Student: The surface this nanobody covers is mostly loops, with a short stretch of helix and a little strand, and it mixes hydrophobic side chains with charged ones. It belongs to a DUF2141 domain-containing protein from Flavobacteriaceae.

The target sequence is: MRNIIGLITLLATWALPAQNRLEIEVEGVEASEGEIQIALYTHEKDFLSMEGVFRADSVKASKGTTLISVEDLPAGTYALAIFHDRNSNKRLDTNWIGVPKEPLGFSNARMRTFGPPTFEDCMMHVQADARITIRLE

The starting nanobody is: QVKLEESGGGLVQAGGSLRLSCAASGSTSRVEMMGWFRQAPGKEREFVADIGVRSGKTYYADSVKGRFTIYRDNYKNTVYLQMNSLKPEDTAVYYCNAKDKMLSPDYWGQGTQVTVSS

Here is the predicted structure of the unmutated complex.
């Protein structure tokens, strides 16, 4: 008699969302004060939006190198912006004309003389667990 | 293209209250954050409070937490700063600020004076 119970092993839910770990190594951290803030974006229209962030996270700053691990990241294309938030206000401090006062960095790109890089400049493809190194400047 | 007009400043004694208002006009559809900065004589302009236009999420400088409240009204494009338990150290020109994206130039009002006497 064939056992139908073997088809009822429903403990494995293969419908779980894709779960990738992105490890972010942040270099050039000048001081251990404050937090390293990250913003992850999935669309050009949202890039550098204050409220259109796909994922935000923070970790206490460690002088030199700070490591941030983003868990449960779906496979896809992302752009990453990072800054050192020294006063814990969770926003990039700028002077009154918009020039950044705090160190910042981007995936695959750097701040330019005439403005930030584009989403396309910063794109990274996450298909499995990954690691990226970003230097604050 | 975004114009910000502050009001509600004035002279108040320590321990008193004021409410600042900032009306935004012009091309406001892309504005994501509105808030307040202040500048005392001889000091740099400093962050006071901020609110997300879509989310309503608020942010405060440590020096004002528990005393100041930022909020928007139901009619949009106007933010308020309720300032309670005012101290002489709160004396400054208060500037309304609006921002569409990180690293874009901010929009600024002309400022309103708040003077807190002992």
């Amino acid at each position: 008699m064939r056992n139908i119970i073997g088809l009822i092993t429903l403990l494995a839910t293969w419908a779980l969302p894709a779960q990738n770990r992105l490890e972010i190594e942040v270099e050039g951290v000048e001081a251990s004060e404050g937090e390293i803030q990250i913003a992850l974006y999935t669309h050009e229209k949202d890039f550098l939006s204050m409220e259109g962030v796909f994922r935000a996270d923070s970790v206490k700053a460690s002088k030199g190198t700070t490591l941030i691990s983003v868990e449960d990241l779906p496979a896809g294309t992302y752009a990453l912006a990072i800054f050192h938030d020294r006063n814990s206000n969770k926003r990039l401090d700028t002077n009154w004309i918009g020039v950044p006062k705090e160190p910042l960095g981007f995936s695959n790109a750097r701040m330019r003389t005439f403005g930030p890089p584009t989403f396309e400049d910063c794109m990274m493809h996450v298909q499995a667990d990954a690691r990226i190194t970003i230097r604050l400047e | 293209q975004v114009k910000l007009e502050e009001s509600g400043g004035g002279l108040v004694q320590a321990g008193g209250s004021l409410r600042l208002s900032c009306a935004a006009s012009g091309s406001t559809s892309r504005v994501e954050m509105m808030g307040w900065f202040r500048q005392a004589p001889g000091k740099e302009r400093e962050f006071v409070a901020d609110i997300g236009v879509r989310s309503g999420k608020t942010y405060y400088a440590d020096s004002v937490k528990g005393r100041f409240t930022i909020y928007r009204d139901n009619y949009k494009n106007t933010v308020y700063l309720q300032m309670n338990s005012l101290k002489p150290e709160d004396t400054a020109v208060y500037y309304c600020n609006a921002k569409d994206k990180m690293l874009s130039p901010d929009y600024w009002g002309q400022g309103t004076q708040v003077t807190v006497s002992s």

How do the two meet?

Tutor: CDR1 and CDR2 lie against target M50 and E51, and CDR2 also reaches target R91. CDR3 covers target L48 and a patch around L92, while the framework meets target W96. Numbering runs sequentially along each chain, with no antibody scheme. These structures and binding effects may be believable, but all are computed rather than measured.

Student: What happens with G52E in CDR2 and L103Q in CDR3?

Tutor: Predicted binding is reduced. Binder G52 only grazes target E51, whereas L103 rests against target L92, P100, F106, M111 and P116. The mutant has no reliable pose, so its contacts are unknown. A carboxylate near E51 could be repelled, and an amide could suit the hydrophobic patch poorly, but the effects cannot be separated.

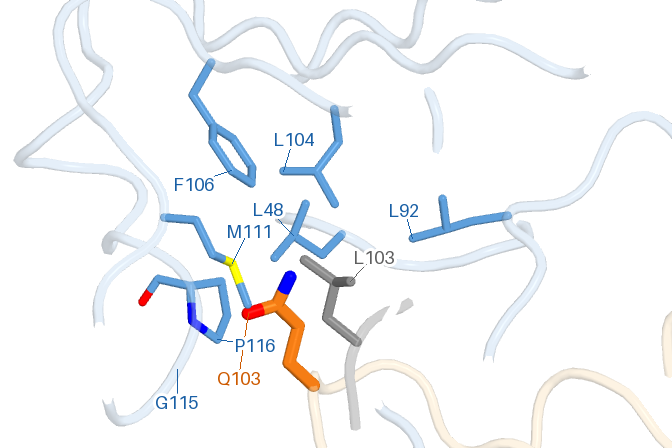
L103Q is overlaid on the earlier pose, with the old side chain gray, the new one orange, and target residues including L92, F106 and M111 blue. Each close-up shows one of several predicted models, with close polar atoms joined by dashes; the text follows the consensus of the predictions, so the two can differ.

Student: And K101A, in CDR3?

Tutor: It ranks worse than the starting design. Binder K101 hydrogen-bonds to the backbone of target F47 and lies against L48. The mutant cannot be placed confidently, but alanine has no side-chain donor and little reach, so it probably gives up both interactions.

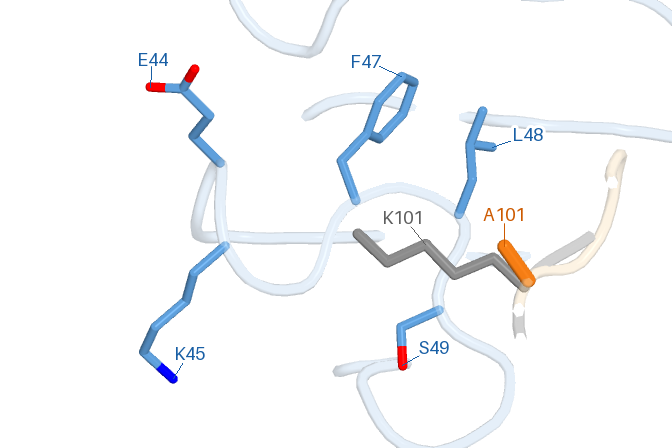
K101A is shown beside target K45, F47 and L48.

Student: What about M102E, next door?

Tutor: That is predicted to destabilize the complex. Binder M102 forms a backbone-to-backbone hydrogen bond with target L48 and nestles against L48 and M50. No dependable pose emerges. Glutamate could make the same backbone bond, so the likelier problem is a charge among nonpolar side chains.

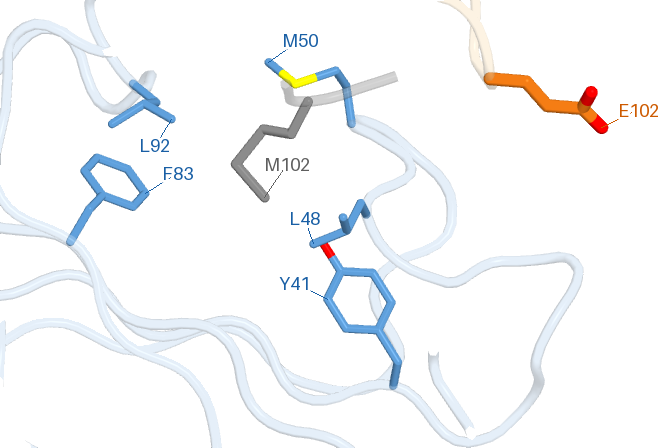
M102E is overlaid on the earlier pose near target L48, M50 and L92.

Student: How does S55E in CDR2 fare together with K101Y?

Tutor: The pair underperforms in silico. Binder S55 hydrogen-bonds to target E51 through both backbone and side chain, and K101 bonds to the backbone of target F47. Glutamate might repel E51, and a rigid tyrosine might miss the lysine's bond. With the pose unresolved and the replacements combined, neither can be singled out.

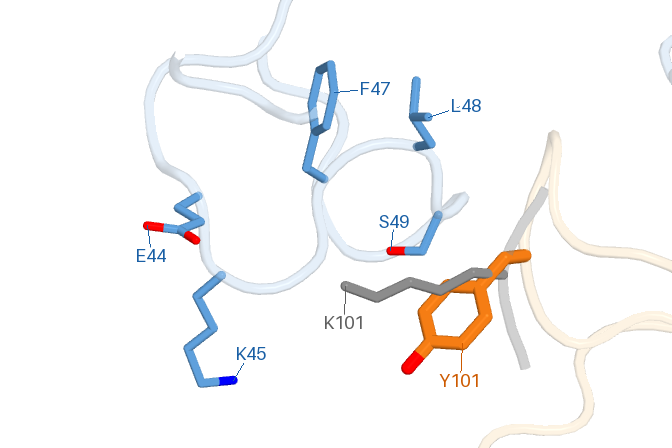
K101Y appears with target K45, F47 and L48.

Student: Suppose we take Y59F in CDR2 with L103F?

Tutor: This mutant ranks worse. Binder Y59 just brushes target K90, while L103 occupies the patch around target L92 and F106. The new arrangement is uncertain. A ring may fit that patch less well than leucine, though losing the tyrosine hydroxyl could also matter.

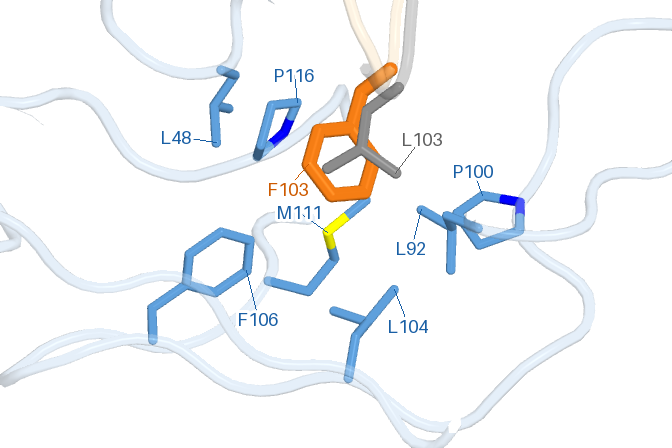
L103F is drawn among target L92, P100, F106 and M111.

Student: And L103M alone?

Tutor: It is predicted to be deleterious, so the starting design remains the current lead. No trustworthy pose shows whether methionine keeps leucine's contacts with the hydrophobic patch. Both are nonpolar and similar in size, which suggests that leucine's branched shape matters too.

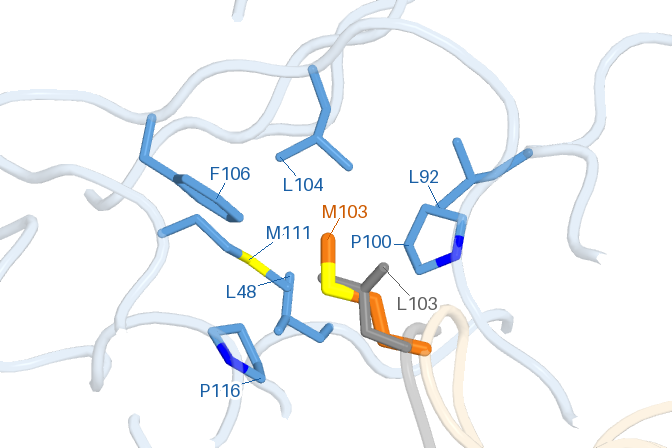
L103M is shown with target L92, F106, M111 and P116.

Student: What does D100E do in CDR3?

Tutor: Predicted binding is improved, and this becomes the current lead. Binder D100 has no consistent target contact, and E100 only skims target M50. Elsewhere, the backbone of binder V53 gains a hydrogen bond to target E51, binder R54 loses its salt bridge to E51, and binder K99 is no longer close to the like charge of target R91. The longer side chain may help indirectly by letting the loops settle differently, since its own contact explains little.

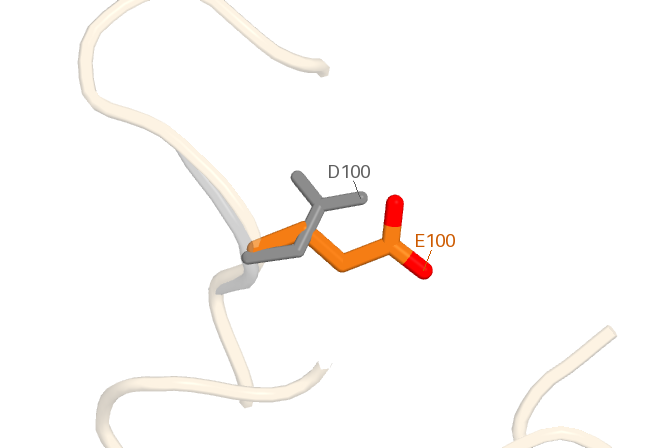
D100E is shown with no target residue near enough to draw.

Student: With E100 carried forward, what about E32H in CDR1?

Tutor: It ranks far worse. Binder E32 lies against target S49 and M50, hydrogen-bonding to S49 and to the backbone of M50 and E51. The mutant has no convincing placement. Histidine probably cannot reproduce the way a carboxylate accepts bonds from neighbouring donors.

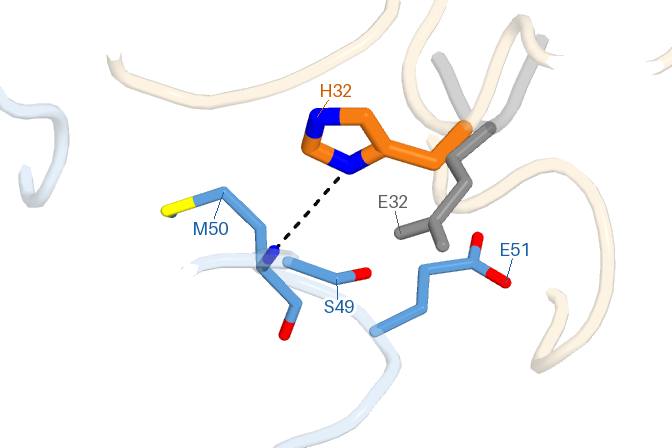
E32H appears beside target S49, M50 and E51.

Student: And P105L, in CDR3?

Tutor: Predicted binding is essentially unchanged, and the replacement is not kept. Binder P105 lightly touches target I97 and G98. Leucine grazes only I97, and binder M102 loses its packing against target M50. This position seems too peripheral for a larger hydrophobic group to add much.

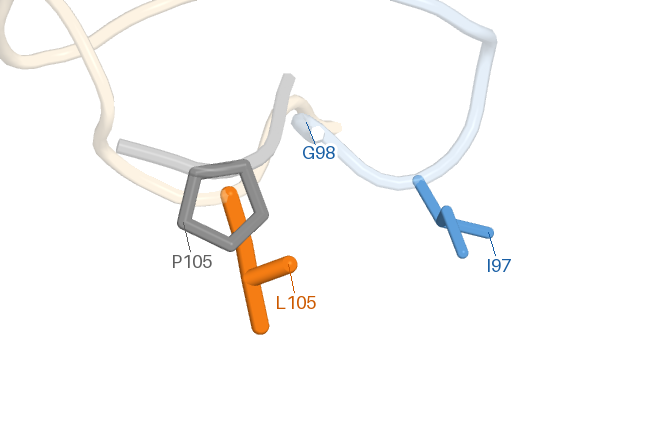
P105L is drawn next to target I97 and G98.

Student: How about V53E, in CDR2?

Tutor: That is predicted to be neutral, so the current lead stays. Valine and glutamate both hydrogen-bond to target E51 through their backbone, which may explain why the side chain can change. Binder D50 stops packing against target R91, with no evident net cost.

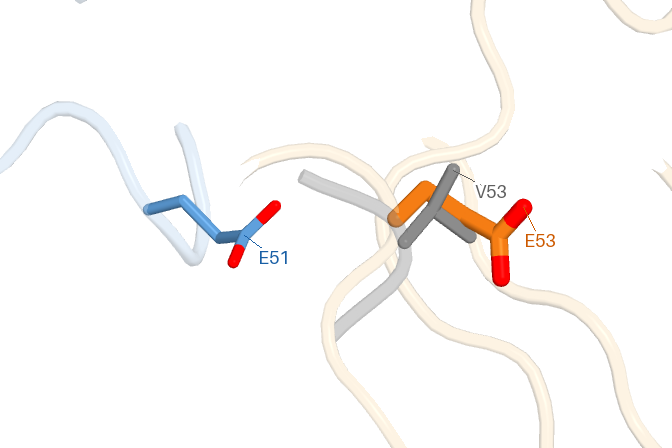
V53E is shown with target E51.

Student: What comes of K101L?

Tutor: Predicted binding is sharply reduced. Lysine supplies both packing against target L48 and a hydrogen bond to the F47 backbone. Leucine's placement is unresolved, but its side chain could offer only the packing. Taken with K101A, this suggests that the site wants a long chain ending in a donor.

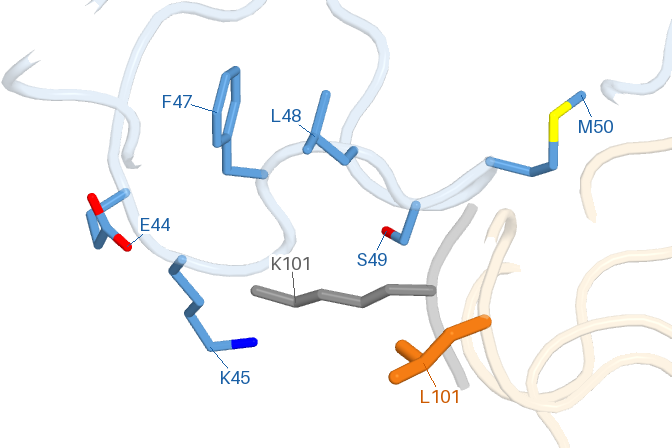
K101L appears near target K45, F47, L48 and S49.

Student: And N97G with L103V, both in CDR3?

Tutor: Together they underperform badly in silico. Binder N97 hardly reaches target R91, while L103 in the current lead contacts target L92, P100, M111 and P116. There is no reliable pose to inspect. Valine may be too short for the patch, and glycine may loosen the base of the loop, so either could contribute.

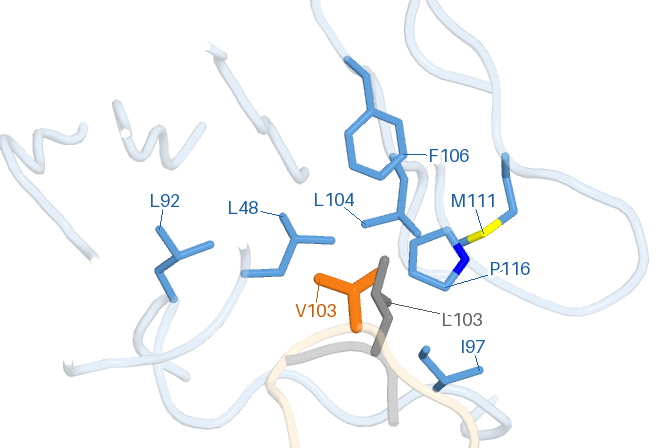
L103V is drawn among target L92, F106, M111 and P116.

Student: What is the prediction for E32R?

Tutor: It is predicted to destabilize the complex strongly. Glutamate accepts hydrogen bonds along target S49 to E51, whereas arginine is a longer, positively charged donor. The mutant cannot be positioned with confidence, but the nearby negative charge of target E51 apparently does not make up for that mismatch.

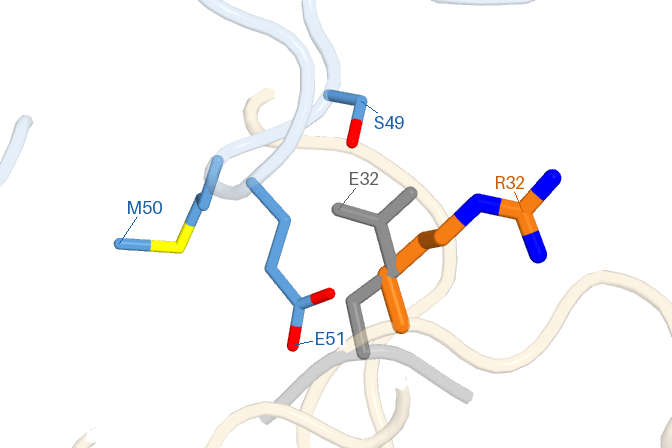
E32R is shown beside target S49, M50 and E51.

Student: And for L103N?

Tutor: This one ranks far below the current lead. Leucine's contacts around target L92 and P116 are nonpolar, and asparagine is shorter and polar. Its own contacts are undetermined, but burying an amide there would probably cost hydration while filling less space.

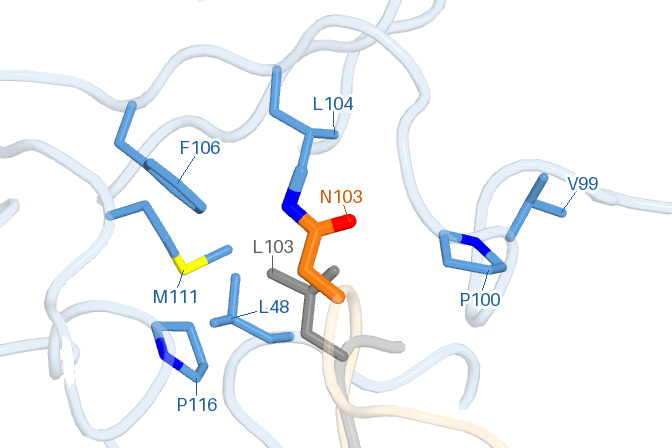
L103N appears with target P100, F106, M111 and P116.

Student: What does E32L give?

Tutor: A large reduction in predicted binding, and no settled pose. Leucine might still lie against target S49 and M50, but its side chain cannot make glutamate's hydrogen bonds. With histidine and arginine also faring poorly, those bonds look like the important feature.

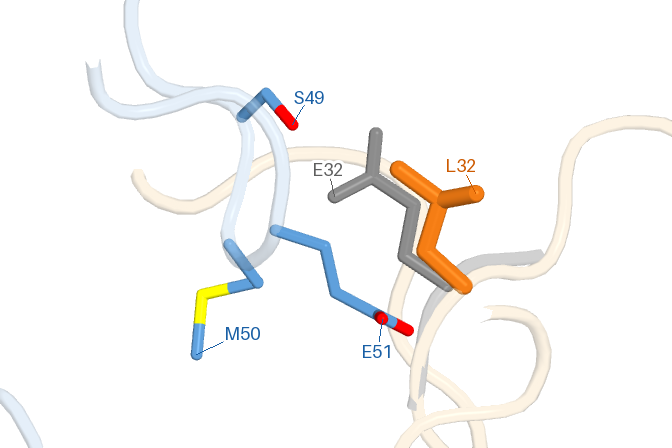
E32L is overlaid on the earlier pose beside target S49, M50 and E51.

Student: How does D106F in CDR3 compare?

Tutor: It outperforms the current lead in silico and takes its place. Binder D106 scarcely meets target T94, whereas the phenylalanine rests on target W96 and G98. Binder framework residues F37 and E44 also gain packing against W96, and that E44 adds a hydrogen bond to it. In exchange, binder M33 loses packing against target E51, as do binder F37 and D50 against target R91. Enclosing the large tryptophan ring plausibly outweighs these losses.

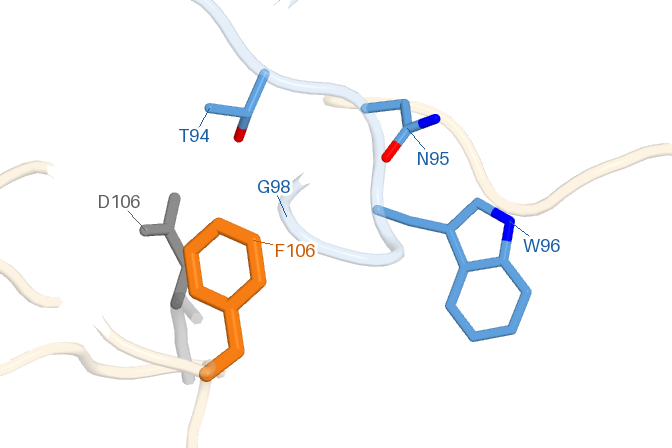
D106F is drawn with target T94, N95, W96 and G98.

Student: From the design with E100 and F106, what about L103D plus F106I?

Tutor: The combination is predicted to be strongly deleterious. Binder L103 contacts target L92, M111, P116 and the target's own F106, while binder F106 covers target W96 and G98. No credible pose is available for the mutant. Aspartate would bring charge into a hydrophobic patch, and isoleucine lacks a flat ring to set against W96, but their shares are unknown.

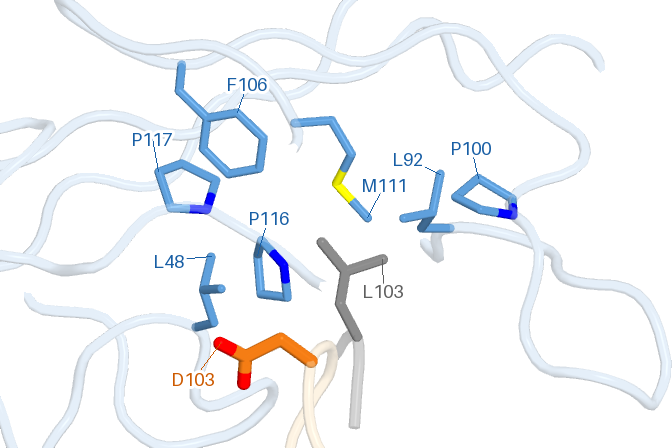
L103D is overlaid on the earlier pose among target L92, F106, M111 and P116.

Student: And M33K in CDR1 with G52L?

Tutor: The pair is predicted to stabilize the complex, and both are kept. In the current lead, binder M33 and G52 make only glancing contact with target M50 and E51, respectively. Now K33 lies against M50, L52 covers M50 and E51, and binder Y59 gains a hydrogen bond to target N89. However, K33 sits near the like charge of target R91, binder E32 loses its bond to the E51 backbone, and binder M102 loses packing against M50. The new packing may explain the gain, though neither replacement is tested alone.

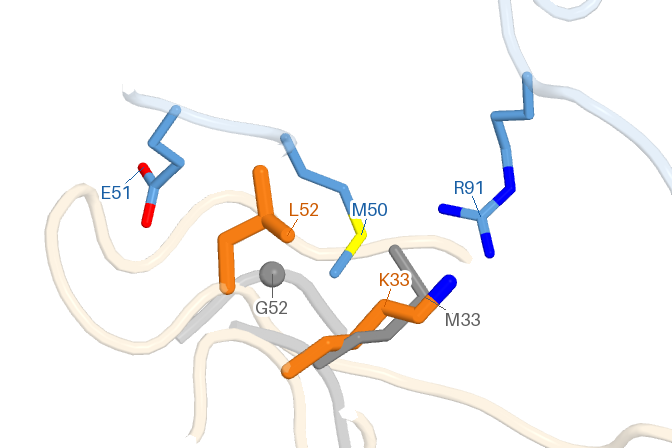
M33K and G52L are shown with target M50, E51 and R91.

Student: Which design comes out best overall?

Tutor: The one carrying M33K, G52L, D100E and D106F. It ranks far better than the start, and its predicted interface is moderately confident.

Its sequence is: QVKLEESGGGLVQAGGSLRLSCAASGSTSRVEKMGWFRQAPGKEREFVADILVRSGKTYYADSVKGRFTIYRDNYKNTVYLQMNSLKPEDTAVYYCNAKEKMLSPFYWGQGTQVTVSS

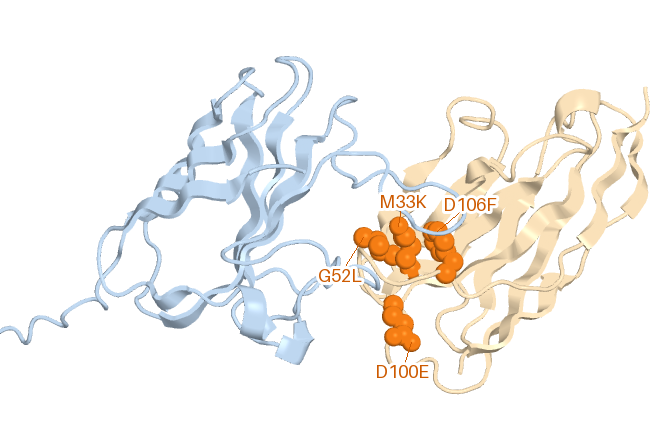
The whole final complex shows the target in pale blue and the binder in pale orange, with the side chains from M33K, G52L, D100E and D106F as orange spheres.

Student: So what does this target want from a binder?

Tutor: The predictions favor keeping a core of well-matched side chains. Binder E32 offers a carboxylate to target S49 and the adjoining backbone. Binder K101 reaches the backbone of target K45 and F47 with a long donor, and M102 sets a nonpolar chain against target L48. Binder L103 fits the hydrophobic patch around target L92, F106 and P116, where even methionine ranks worse.

Around that core, they favor an aromatic ring at binder 106 against target W96, the K33 and L52 pair over target M50 and E51, and glutamate at binder 100, probably for indirect reasons. The best design also retains binder S55's hydrogen bonds to target E51 and binder D50's salt bridge with target R91. Binder positions 53 and 105 tolerate the replacements tried, without gain. The predictions argue against removing the carboxylate at 32 or the lysine at 101, putting a negative charge at 102, and making 103 polar or changing its shape.